# Mutating a minibinder against a SnoaL-like domain

The target is a SnoaL-like domain-containing protein from Williamsia.

Target sequence: MHAFRSAVESNKVDDIASLLDEKVTFNSPVAFKSFEGRETVAFVLQTAFETFEDFEYVRELDSPLDGYTGLVFRAKVDGLDIEGCDFIHETPDRLIDEFTVMLRPMKATQAFAEKMGAKLPKK

Starting binder sequence: GYSIHLNIALYFAQRAVDLFRFYQRVARRLGPDSPQAQAILEDFEDAMRRMDNFAREYLDDEEAEEVRRFLRERA

Computed backbone of the complex, before any changes:
């Protein structure tokens, strides 16, 4: 089991910054440009977990030649079913340096984006 | 640099651009009154409303202008 999945399933989301490389990039499913840096990425991910309801990882896929892990999940946002995949790359030191999330379907994804906007601090 | 809220607003803006281009292609092939074209047009209009509401709630004037510029460049 990937360490990130283990942290989430153990309710240790507050500790995920320690799993991230200092220069990690995060590709959000509801933001146009990547987020960069351990502190910013940890905060955005933690906010995402606060936004999802009934979050559950349902599958773990491994790509050892590429250094990637896929984590498929299901959740709800405002009662709407939402599904997604976390694509995670690790450095040789097992720190996450790239994290990409994809979501479906469109209307649930839009609801998620609005909820994220409401929870994230302004400038 | 730009804020996290601007980053999300540009996601809504890009979504609206993509939906309108898709609408144009379907309307050209099946007619603007076809159920398929109308469904996409409704999704486009909803994406625009969500973008406008989000921008008004969370963006300052400079950021809102950036969203408008983004849309103009992709019109």
């Amino acid at each position: 089991m990937h360490a990130f999945r283990s942290a989430v399933e153990s309710n240790k989301v507050d500790d995920i910054a320690s799993l991230l490389d200092e220069k990690v990039t995060f590709n959000s499913p509801v933001a146009f440009k990547s987020f960069e840096g351990r502190e910013t990425v940890a905060f955005v991910l933690q906010t995402a977990f606060e936004t999802f309801e009934d979050f559950e990882y349902v599958r773990e896929l491994d790509s050892p030649l590429d250094g990637y892990t896929g984590l498929v999940f299901r959740a709800k946002v405002d009662g709407l079913d939402i599904e997604g995949c976390d694509f995670i790359h690790e450095t040789p030191d097992r720190l996450i340096d790239e994290f990409t999330v994809m979501l479906r379907p469109m209307k649930a994804t839009q609801a998620f984006a609005e909820k994220m906007g409401a929870k994230l601090p302004k400038k | 640099g730009y804020s996290i809220h601007l980053n999300i607003a540009l996601y809504f803006a890009q979504r609206a651009v993509d939906l309108f281009r898709f609408y144009q292609r379907v309307a050209r092939r099946l007619g603007p009154d076809s159920p398929q074209a109308q469904a996409i047009l409704e999704d486009f209009e909803d994406a625009m409303r969500r973008m406008d509401n989000f921008a008004r709630e969370y963006l300052d004037d400079e950021e809102a202008e950036e969203v408008r510029r983004f849309l103009r460049e992709r019109a």

All structures and binding effects described here are computed rather than measured.

## Helix 1 and the target helix

Round 1 combines Leu10Phe, Phe12Val and Arg15Lys, and predicted binding falls sharply from that of the starting design. In that design, the binder's first helix sets Leu10 against target Phe32, Phe12 against target Gln110 and Ala113, and Arg15 against target Met106. The variant cannot be placed reliably, and the loss cannot be traced to any one mutation.

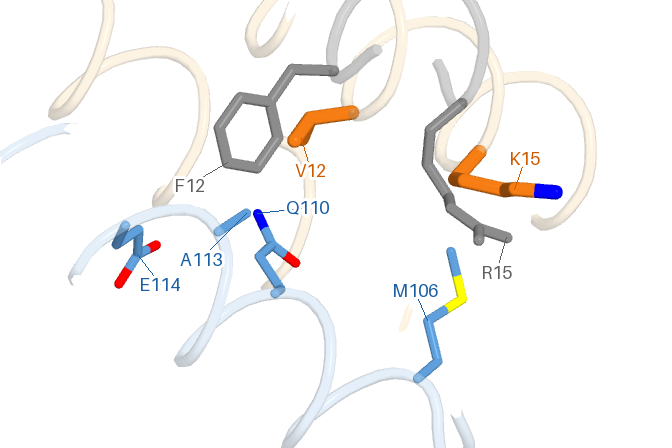
Phe12Val and Arg15Lys near target Met106, Gln110, Ala113 and Glu114, with old side chains in gray, new ones in orange and target residues in blue. In every panel, a dashed line is a polar contact in that particular model; the text counts only contacts that most of the models share.

In round 2, the call for Phe12Tyr is that predicted binding is down. Tyrosine adds only a hydroxyl to the ring lying against target Gln110 and Ala113, yet the binder's position becomes uncertain. The site may lack room or a partner for that polar group. The starting design remains the current lead.

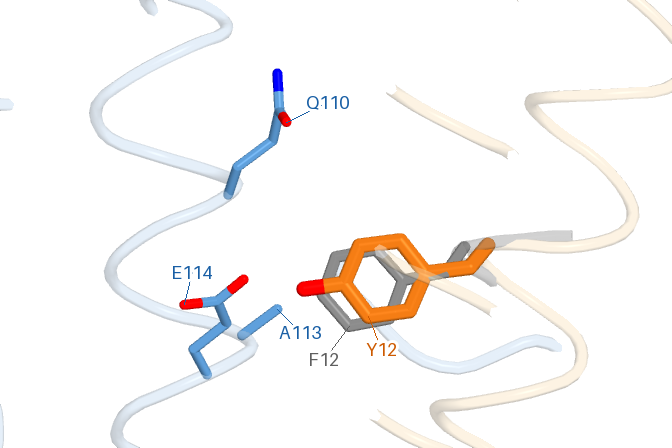
Phe12Tyr with target Gln110, Ala113 and Glu114.

The verdict on Arg15Leu in round 3 is greatly improved predicted binding. Leucine keeps arginine's contact with target Met106 and also meets target Gln110. A compact hydrophobic group probably suits the methionine better than a long, charged one. Elsewhere, binder Glu57 gains a salt bridge to target Lys122, while binder His5 loses its hydrogen bond to the backbone of target Leu120. This variant becomes the current lead.

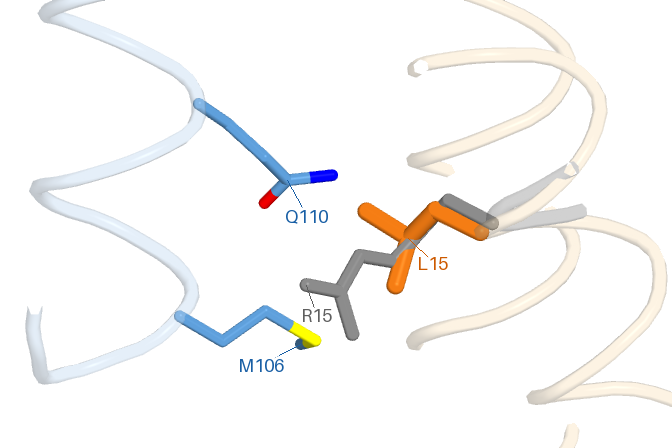
Arg15Leu with target Met106 and Gln110.

## The amino terminus and helices 2 and 3

Round 4 introduces Tyr2Ile and Ala47Asn, and the variant is predicted to bind better than the current lead. In the binder's opening loop, Ile2 rests against target Lys33 as tyrosine did. On helix 2, Ala47 only grazed target Gln110, whereas the longer, polar asparagine forms a hydrogen bond with it. Binder Ile8 also gains contact with target Ala113 and Met116, and binder Gln14 with target Phe32. The hydrogen bond is a plausible contributor, though neither mutation is tested alone. Both are carried forward.

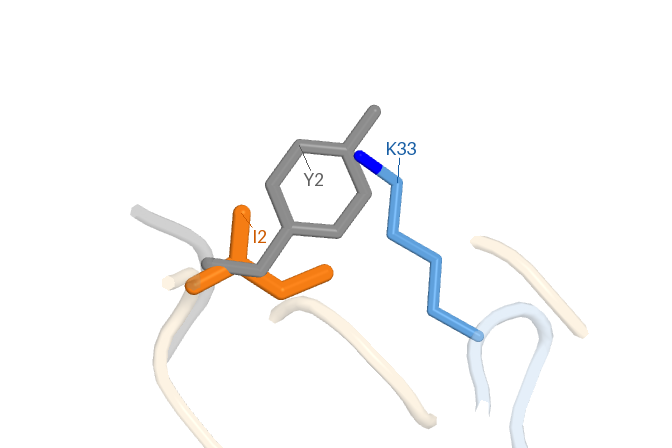
Tyr2Ile with target Lys33.

Round 5 pairs Ile2Glu with Glu57Lys, and computed binding goes down. Glu2 adds a salt bridge to target Lys33. Lys57, on helix 2, exchanges the salt bridge to target Lys122 for a backbone hydrogen bond, and binder Ile8 loses contact with target Met116. Bringing like charges together at Lys122 may cost more than the new bridge supplies. Neither mutation is kept.

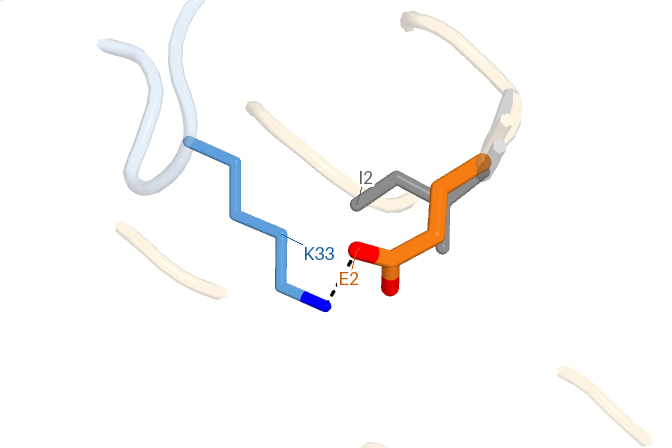
Ile2Glu with target Lys33.

For Phe70Val in round 6, the prediction is that binding is far down. Phe70 reaches from helix 3 to target Phe32, while the shorter valine makes no lasting contact with the target. Binder Arg74 now meets Phe32 but apparently cannot replace the pairing of aromatic rings. Phe70 stays.

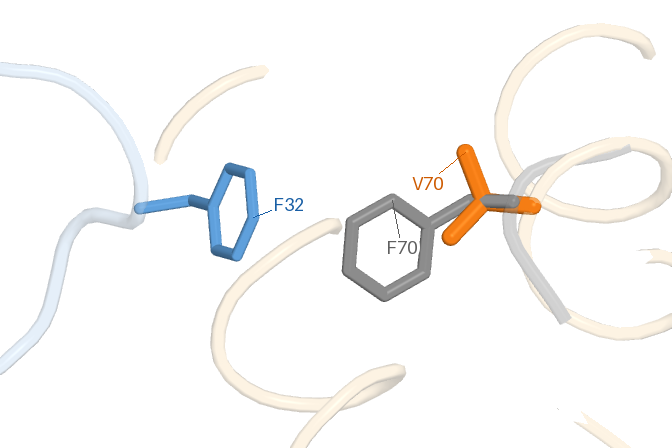
Phe70Val with target Phe32.

## Hydrophobic and polar contacts across the binding face

Round 7 brings together Phe12Ala, Leu19Met and Asn47Asp, and the computed verdict is much reduced binding. The mutations remove the ring beside target Gln110 and Ala113, alter the helix 1 leucine touching target Met106, and put a charge on the hydrogen-bonding partner of Gln110. No dependable arrangement of the complex emerges to separate these effects, and all are discarded.

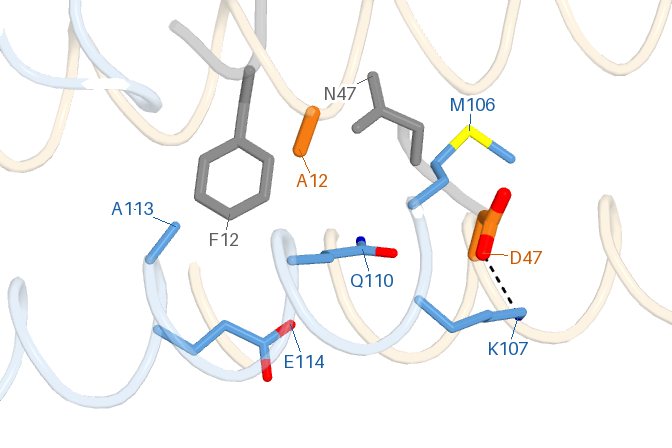
Phe12Ala and Asn47Asp with target Met106, Lys107, Gln110, Ala113 and Glu114.

Round 8 makes Asn7Asp, Ile8Tyr and Glu63Trp, a variant predicted to bind far worse than the current lead. Asn7, on helix 1, hydrogen-bonds to the backbone of target Phe32 and Lys33, and aspartate lacks its side-chain hydrogen-bond donor. Ile8 lies against target Ala113 and Met116, while Glu63, on helix 3, forms a salt bridge with target Lys123. Any of the changes could matter, and the variant's placement is too uncertain to say which. None is retained.

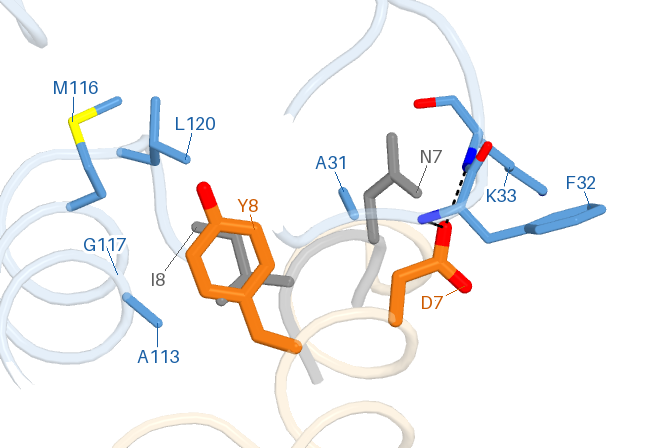
Ile8Tyr and Asn7Asp with target Ala31, Phe32, Lys33, Ala113, Met116, Gly117 and Leu120.

With Glu63Tyr alone in round 9, predicted binding goes down. The neutral tyrosine gives up the salt bridge to Lys123, the target's last residue, and finds no stable contact in exchange. Charge pairing appears more useful here than aromatic bulk, and Glu63 is kept.

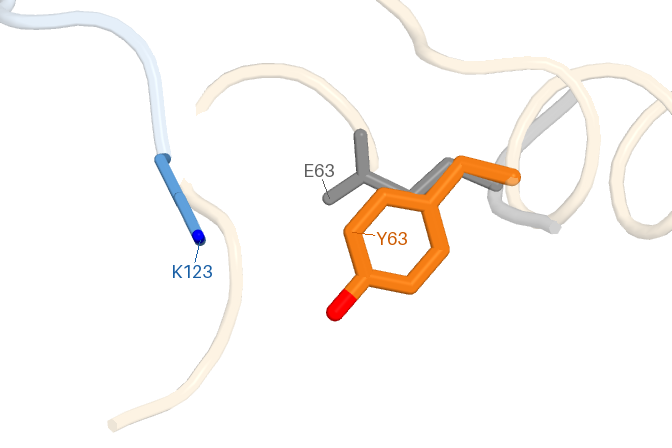
Glu63Tyr with target Lys123.

In round 10, the call for Ile4Glu, Asp43Tyr and Glu63Trp is weaker predicted binding. On helix 1, Ile4 sits among target Phe35, Phe43 and Leu120, a hydrophobic group of which glutamate touches only Phe35. On helix 2, Tyr43 contacts target Met106 and Lys107 but lacks aspartate's salt bridge to the lysine. Trp63 likewise loses the bridge to target Lys123. Each loss could contribute, despite added contact between binder Asn7 and target Phe32, and the current lead stands.

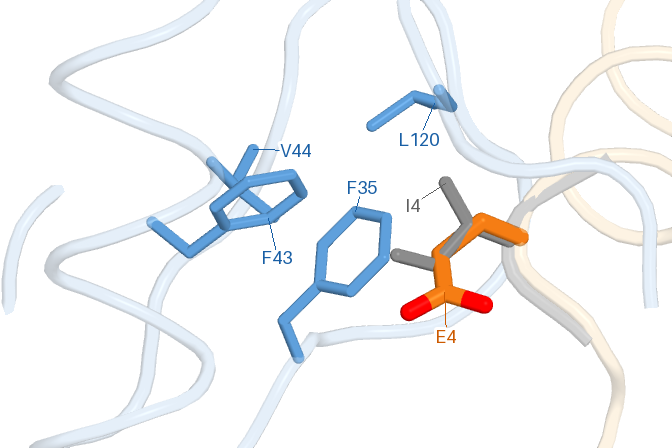
Ile4Glu with target Phe35, Phe43, Val44 and Leu120.

Round 11 tests His5Tyr, Asp46Tyr and Arg74Val, and the verdict is a large predicted loss of binding. His5, on helix 1, hydrogen-bonds to the backbone of target Gly117 and leans against target Leu120. Asp46, on helix 2, pairs with target Lys107, while Arg74 only brushes target Phe32. The tyrosines may disrupt these polar interactions, but the modelled complex is too uncertain to show it. The set is dropped.

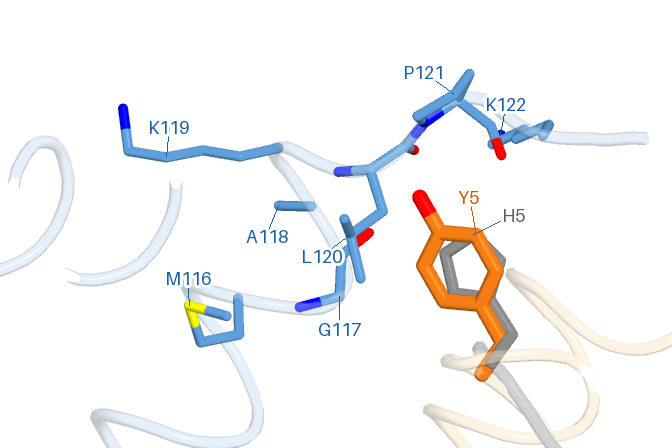
His5Tyr, with the variant laid onto the earlier design's pose, beside target Met116, Gly117, Ala118, Lys119, Leu120, Pro121 and Lys122.

## Helix 1 and sites away from the target

Next to the current lead, the Tyr11Met variant of round 12 is expected to bind far worse. Binder Tyr11 spans the target's loop, at Val30 and Ala31, and its helix, at Ala113. Methionine touches only Val30. Binder Ile8 also loses target Ala113 and Met116, although binder Asn7 gains contact with target Phe32. A narrow, flexible chain seems unable to fill this space as a broad ring does, and Tyr11 is retained.

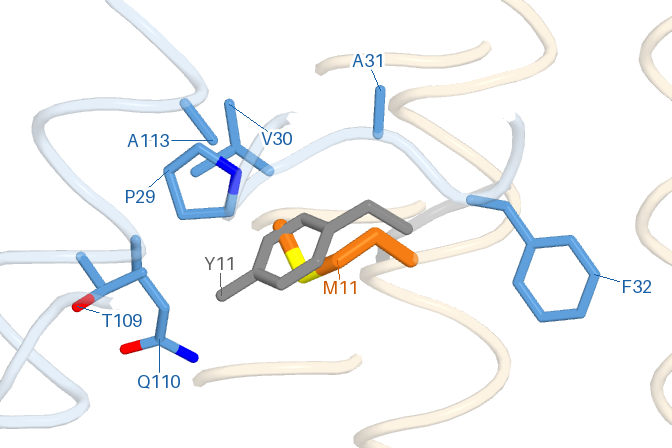
Tyr11Met with target Pro29, Val30, Ala31, Phe32, Thr109, Gln110 and Ala113.

Round 13 makes Asp61Pro, and predicted binding stays about level. Neither residue at this helix 3 position engages the target consistently, and the added contact of binder Glu57 with target Lys122 brings no evident benefit. The mutation is not adopted.

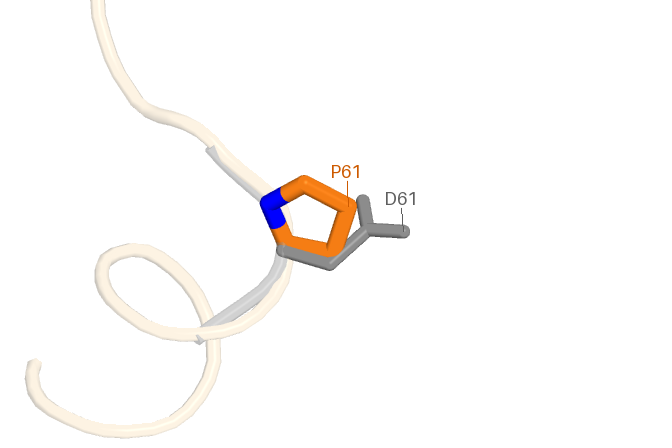
Asp61Pro, with no target residue close enough to be drawn.

For Ile8Tyr alone in round 14, the computed call is that binding is sharply down. Tyrosine keeps target Met116 and reaches target Val30, Ala31, Phe35 and Leu120, but loses Ala113. Wider contact need not mean a better fit, and the ring may wedge the binder out of its preferred seating. This mutation could account for the loss in round 8, and Ile8 stays.

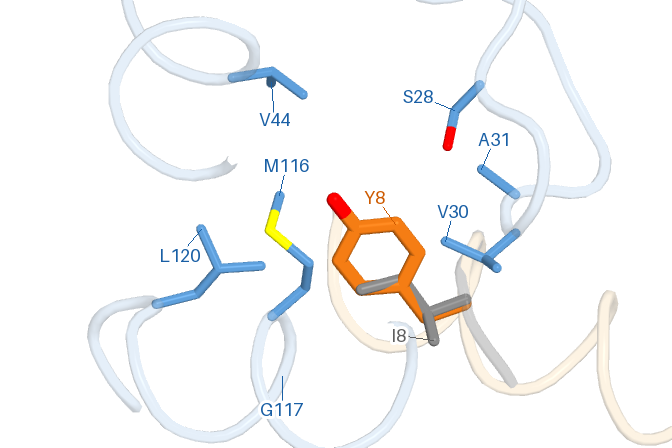
Ile8Tyr with target Ser28, Val30, Ala31, Val44, Met116, Gly117 and Leu120.

The verdict on Arg25Ala in round 15 is essentially unchanged predicted binding. This helix 1 position has no persistent target contact with either side chain, which probably explains why losing the charge matters little. The current lead keeps its arginine.

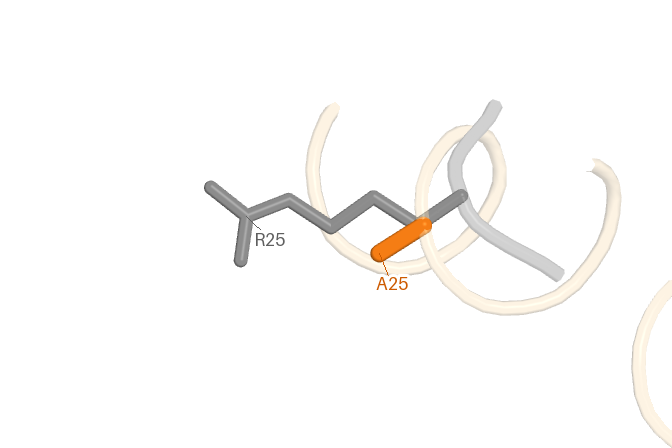
Arg25Ala, with no target residue near enough to appear.

Round 16 combines Ile8Leu and Arg74Phe, and the variant is predicted to bind much worse than the current lead. Like tyrosine, Leu8 keeps target Met116 and trades target Ala113 for Val30 and Ala31. Phe74 loses arginine's marginal contact with target Phe32. Binder Tyr11 also parts from target Ala31, and binder Gln14 from Phe32. Isoleucine's branching may matter as much as its size, though Arg74Phe could share the blame. Both mutations are set aside.

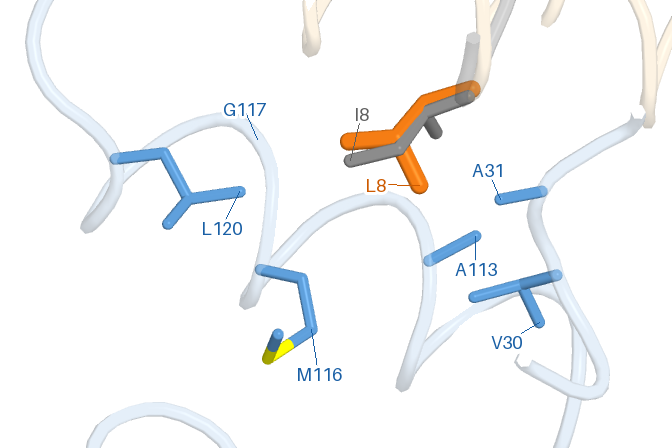
Ile8Leu with target Val30, Ala31, Ala113, Met116, Gly117 and Leu120.

Round 17 pairs Tyr11Phe with Phe54Arg, and computed binding drops steeply. The first removes the hydroxyl from the ring beside target Val30, Ala31 and Ala113. The second replaces a helix 2 ring covering target Gly117 with a charged chain, probably a poor match for the flat surface a glycine offers. With no trustworthy model of the complex, the effects remain entangled, and neither mutation is kept.

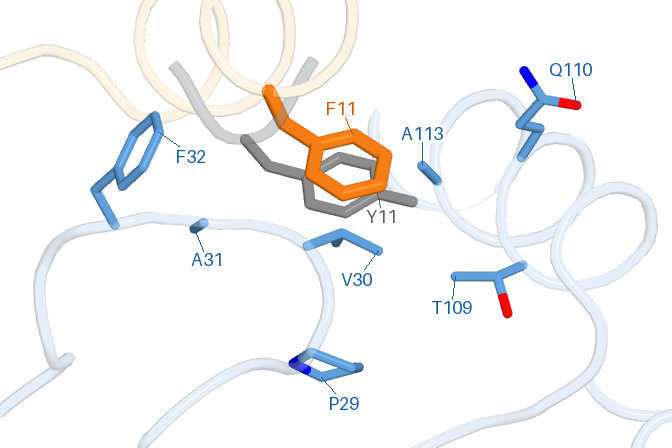
Tyr11Phe with target Pro29, Val30, Ala31, Phe32, Thr109, Gln110 and Ala113.

In round 18, the call for Tyr11Trp, Asp33Gly and Asp52Arg is that predicted binding is up. Trp11 preserves tyrosine's contacts, extends to target Pro29, Thr109 and Gln110, and hydrogen-bonds to the Pro29 backbone, presumably through its ring NH. Binder Ile8 loses target Met116. Binder positions 33, in a loop, and 52, on helix 2, make no sustained target contact before or after. Tryptophan is therefore the likeliest source of the gain, though it is not tested alone. All three mutations enter the current lead.

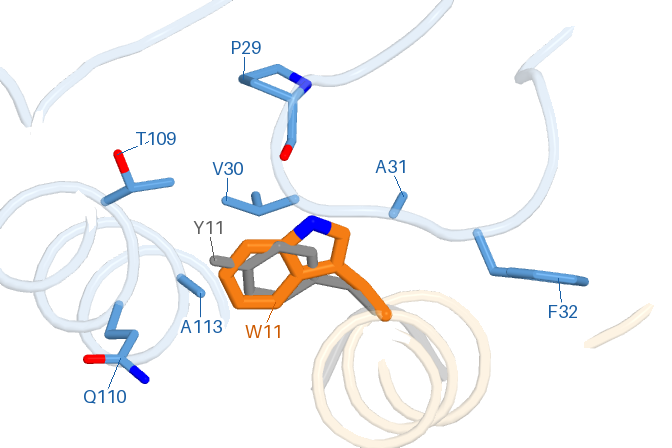
Tyr11Trp with target Pro29, Val30, Ala31, Phe32, Thr109, Gln110 and Ala113.

The verdict on Gln14Asn in round 19 is little change in predicted binding. Both amides lie against target Phe32 from helix 1, suggesting that the contact tolerates a slightly shorter side chain. Gln14 is retained.

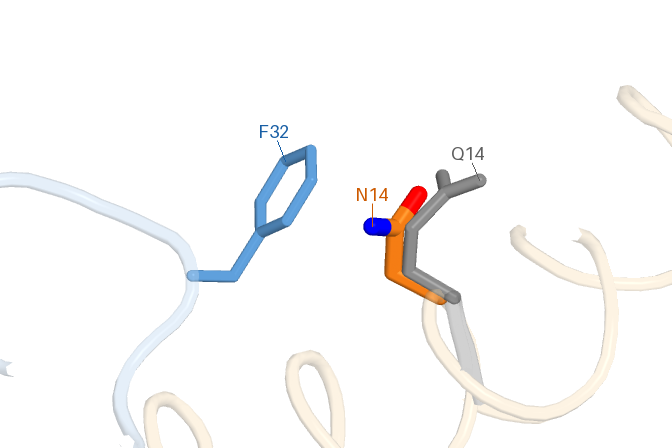
Gln14Asn with target Phe32.

## The interface as a whole

The best design is that of round 18, carrying Tyr2Ile, Tyr11Trp, Arg15Leu, Asp33Gly, Ala47Asn and Asp52Arg. It is predicted to bind far better than the starting design, and its interface is modelled with confidence.

Final binder sequence: GISIHLNIALWFAQLAVDLFRFYQRVARRLGPGSPQAQAILEDFEDNMRRMRNFAREYLDDEEAEEVRRFLRERA

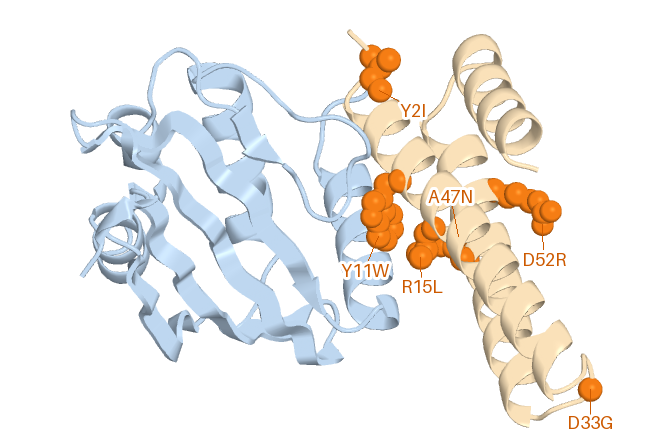
The final complex, with the target in pale blue, the binder in pale orange and side chains that differ from the start as orange spheres.

The predictions favor a binder whose first helix bridges the target's Pro29–Phe35 loop and Met106–Ala118 helix. They favor a broad ring at binder position 11, with tryptophan in the best design, along with isoleucine at 8 and phenylalanine at 12 against target Ala113, and leucine at 15 against target Met106. Target Phe32 is best met by retaining Phe70 from helix 3. The favored design also keeps hydrophobic Ile4, Leu10, Leu19 and Phe54, although these are varied only in combination.

Around this core, the models favor polar groups with specific partners: binder Asn7 and His5 with the target backbone, Asn47 with target Gln110, Asp43 and Asp46 with target Lys107, and Glu57 with target Lys122. These rest on combined mutations. Glutamate at 63 is preferred to tyrosine in isolation, although its salt bridge is not seen in the final model.

The predictions disfavor tyrosine at 8 or 12, methionine at 11 and valine at 70, and they caution against charging hydrophobic contacts or removing acidic partners of the target's lysines. The single mutations at binder positions 14, 25 and 61 make little predicted difference.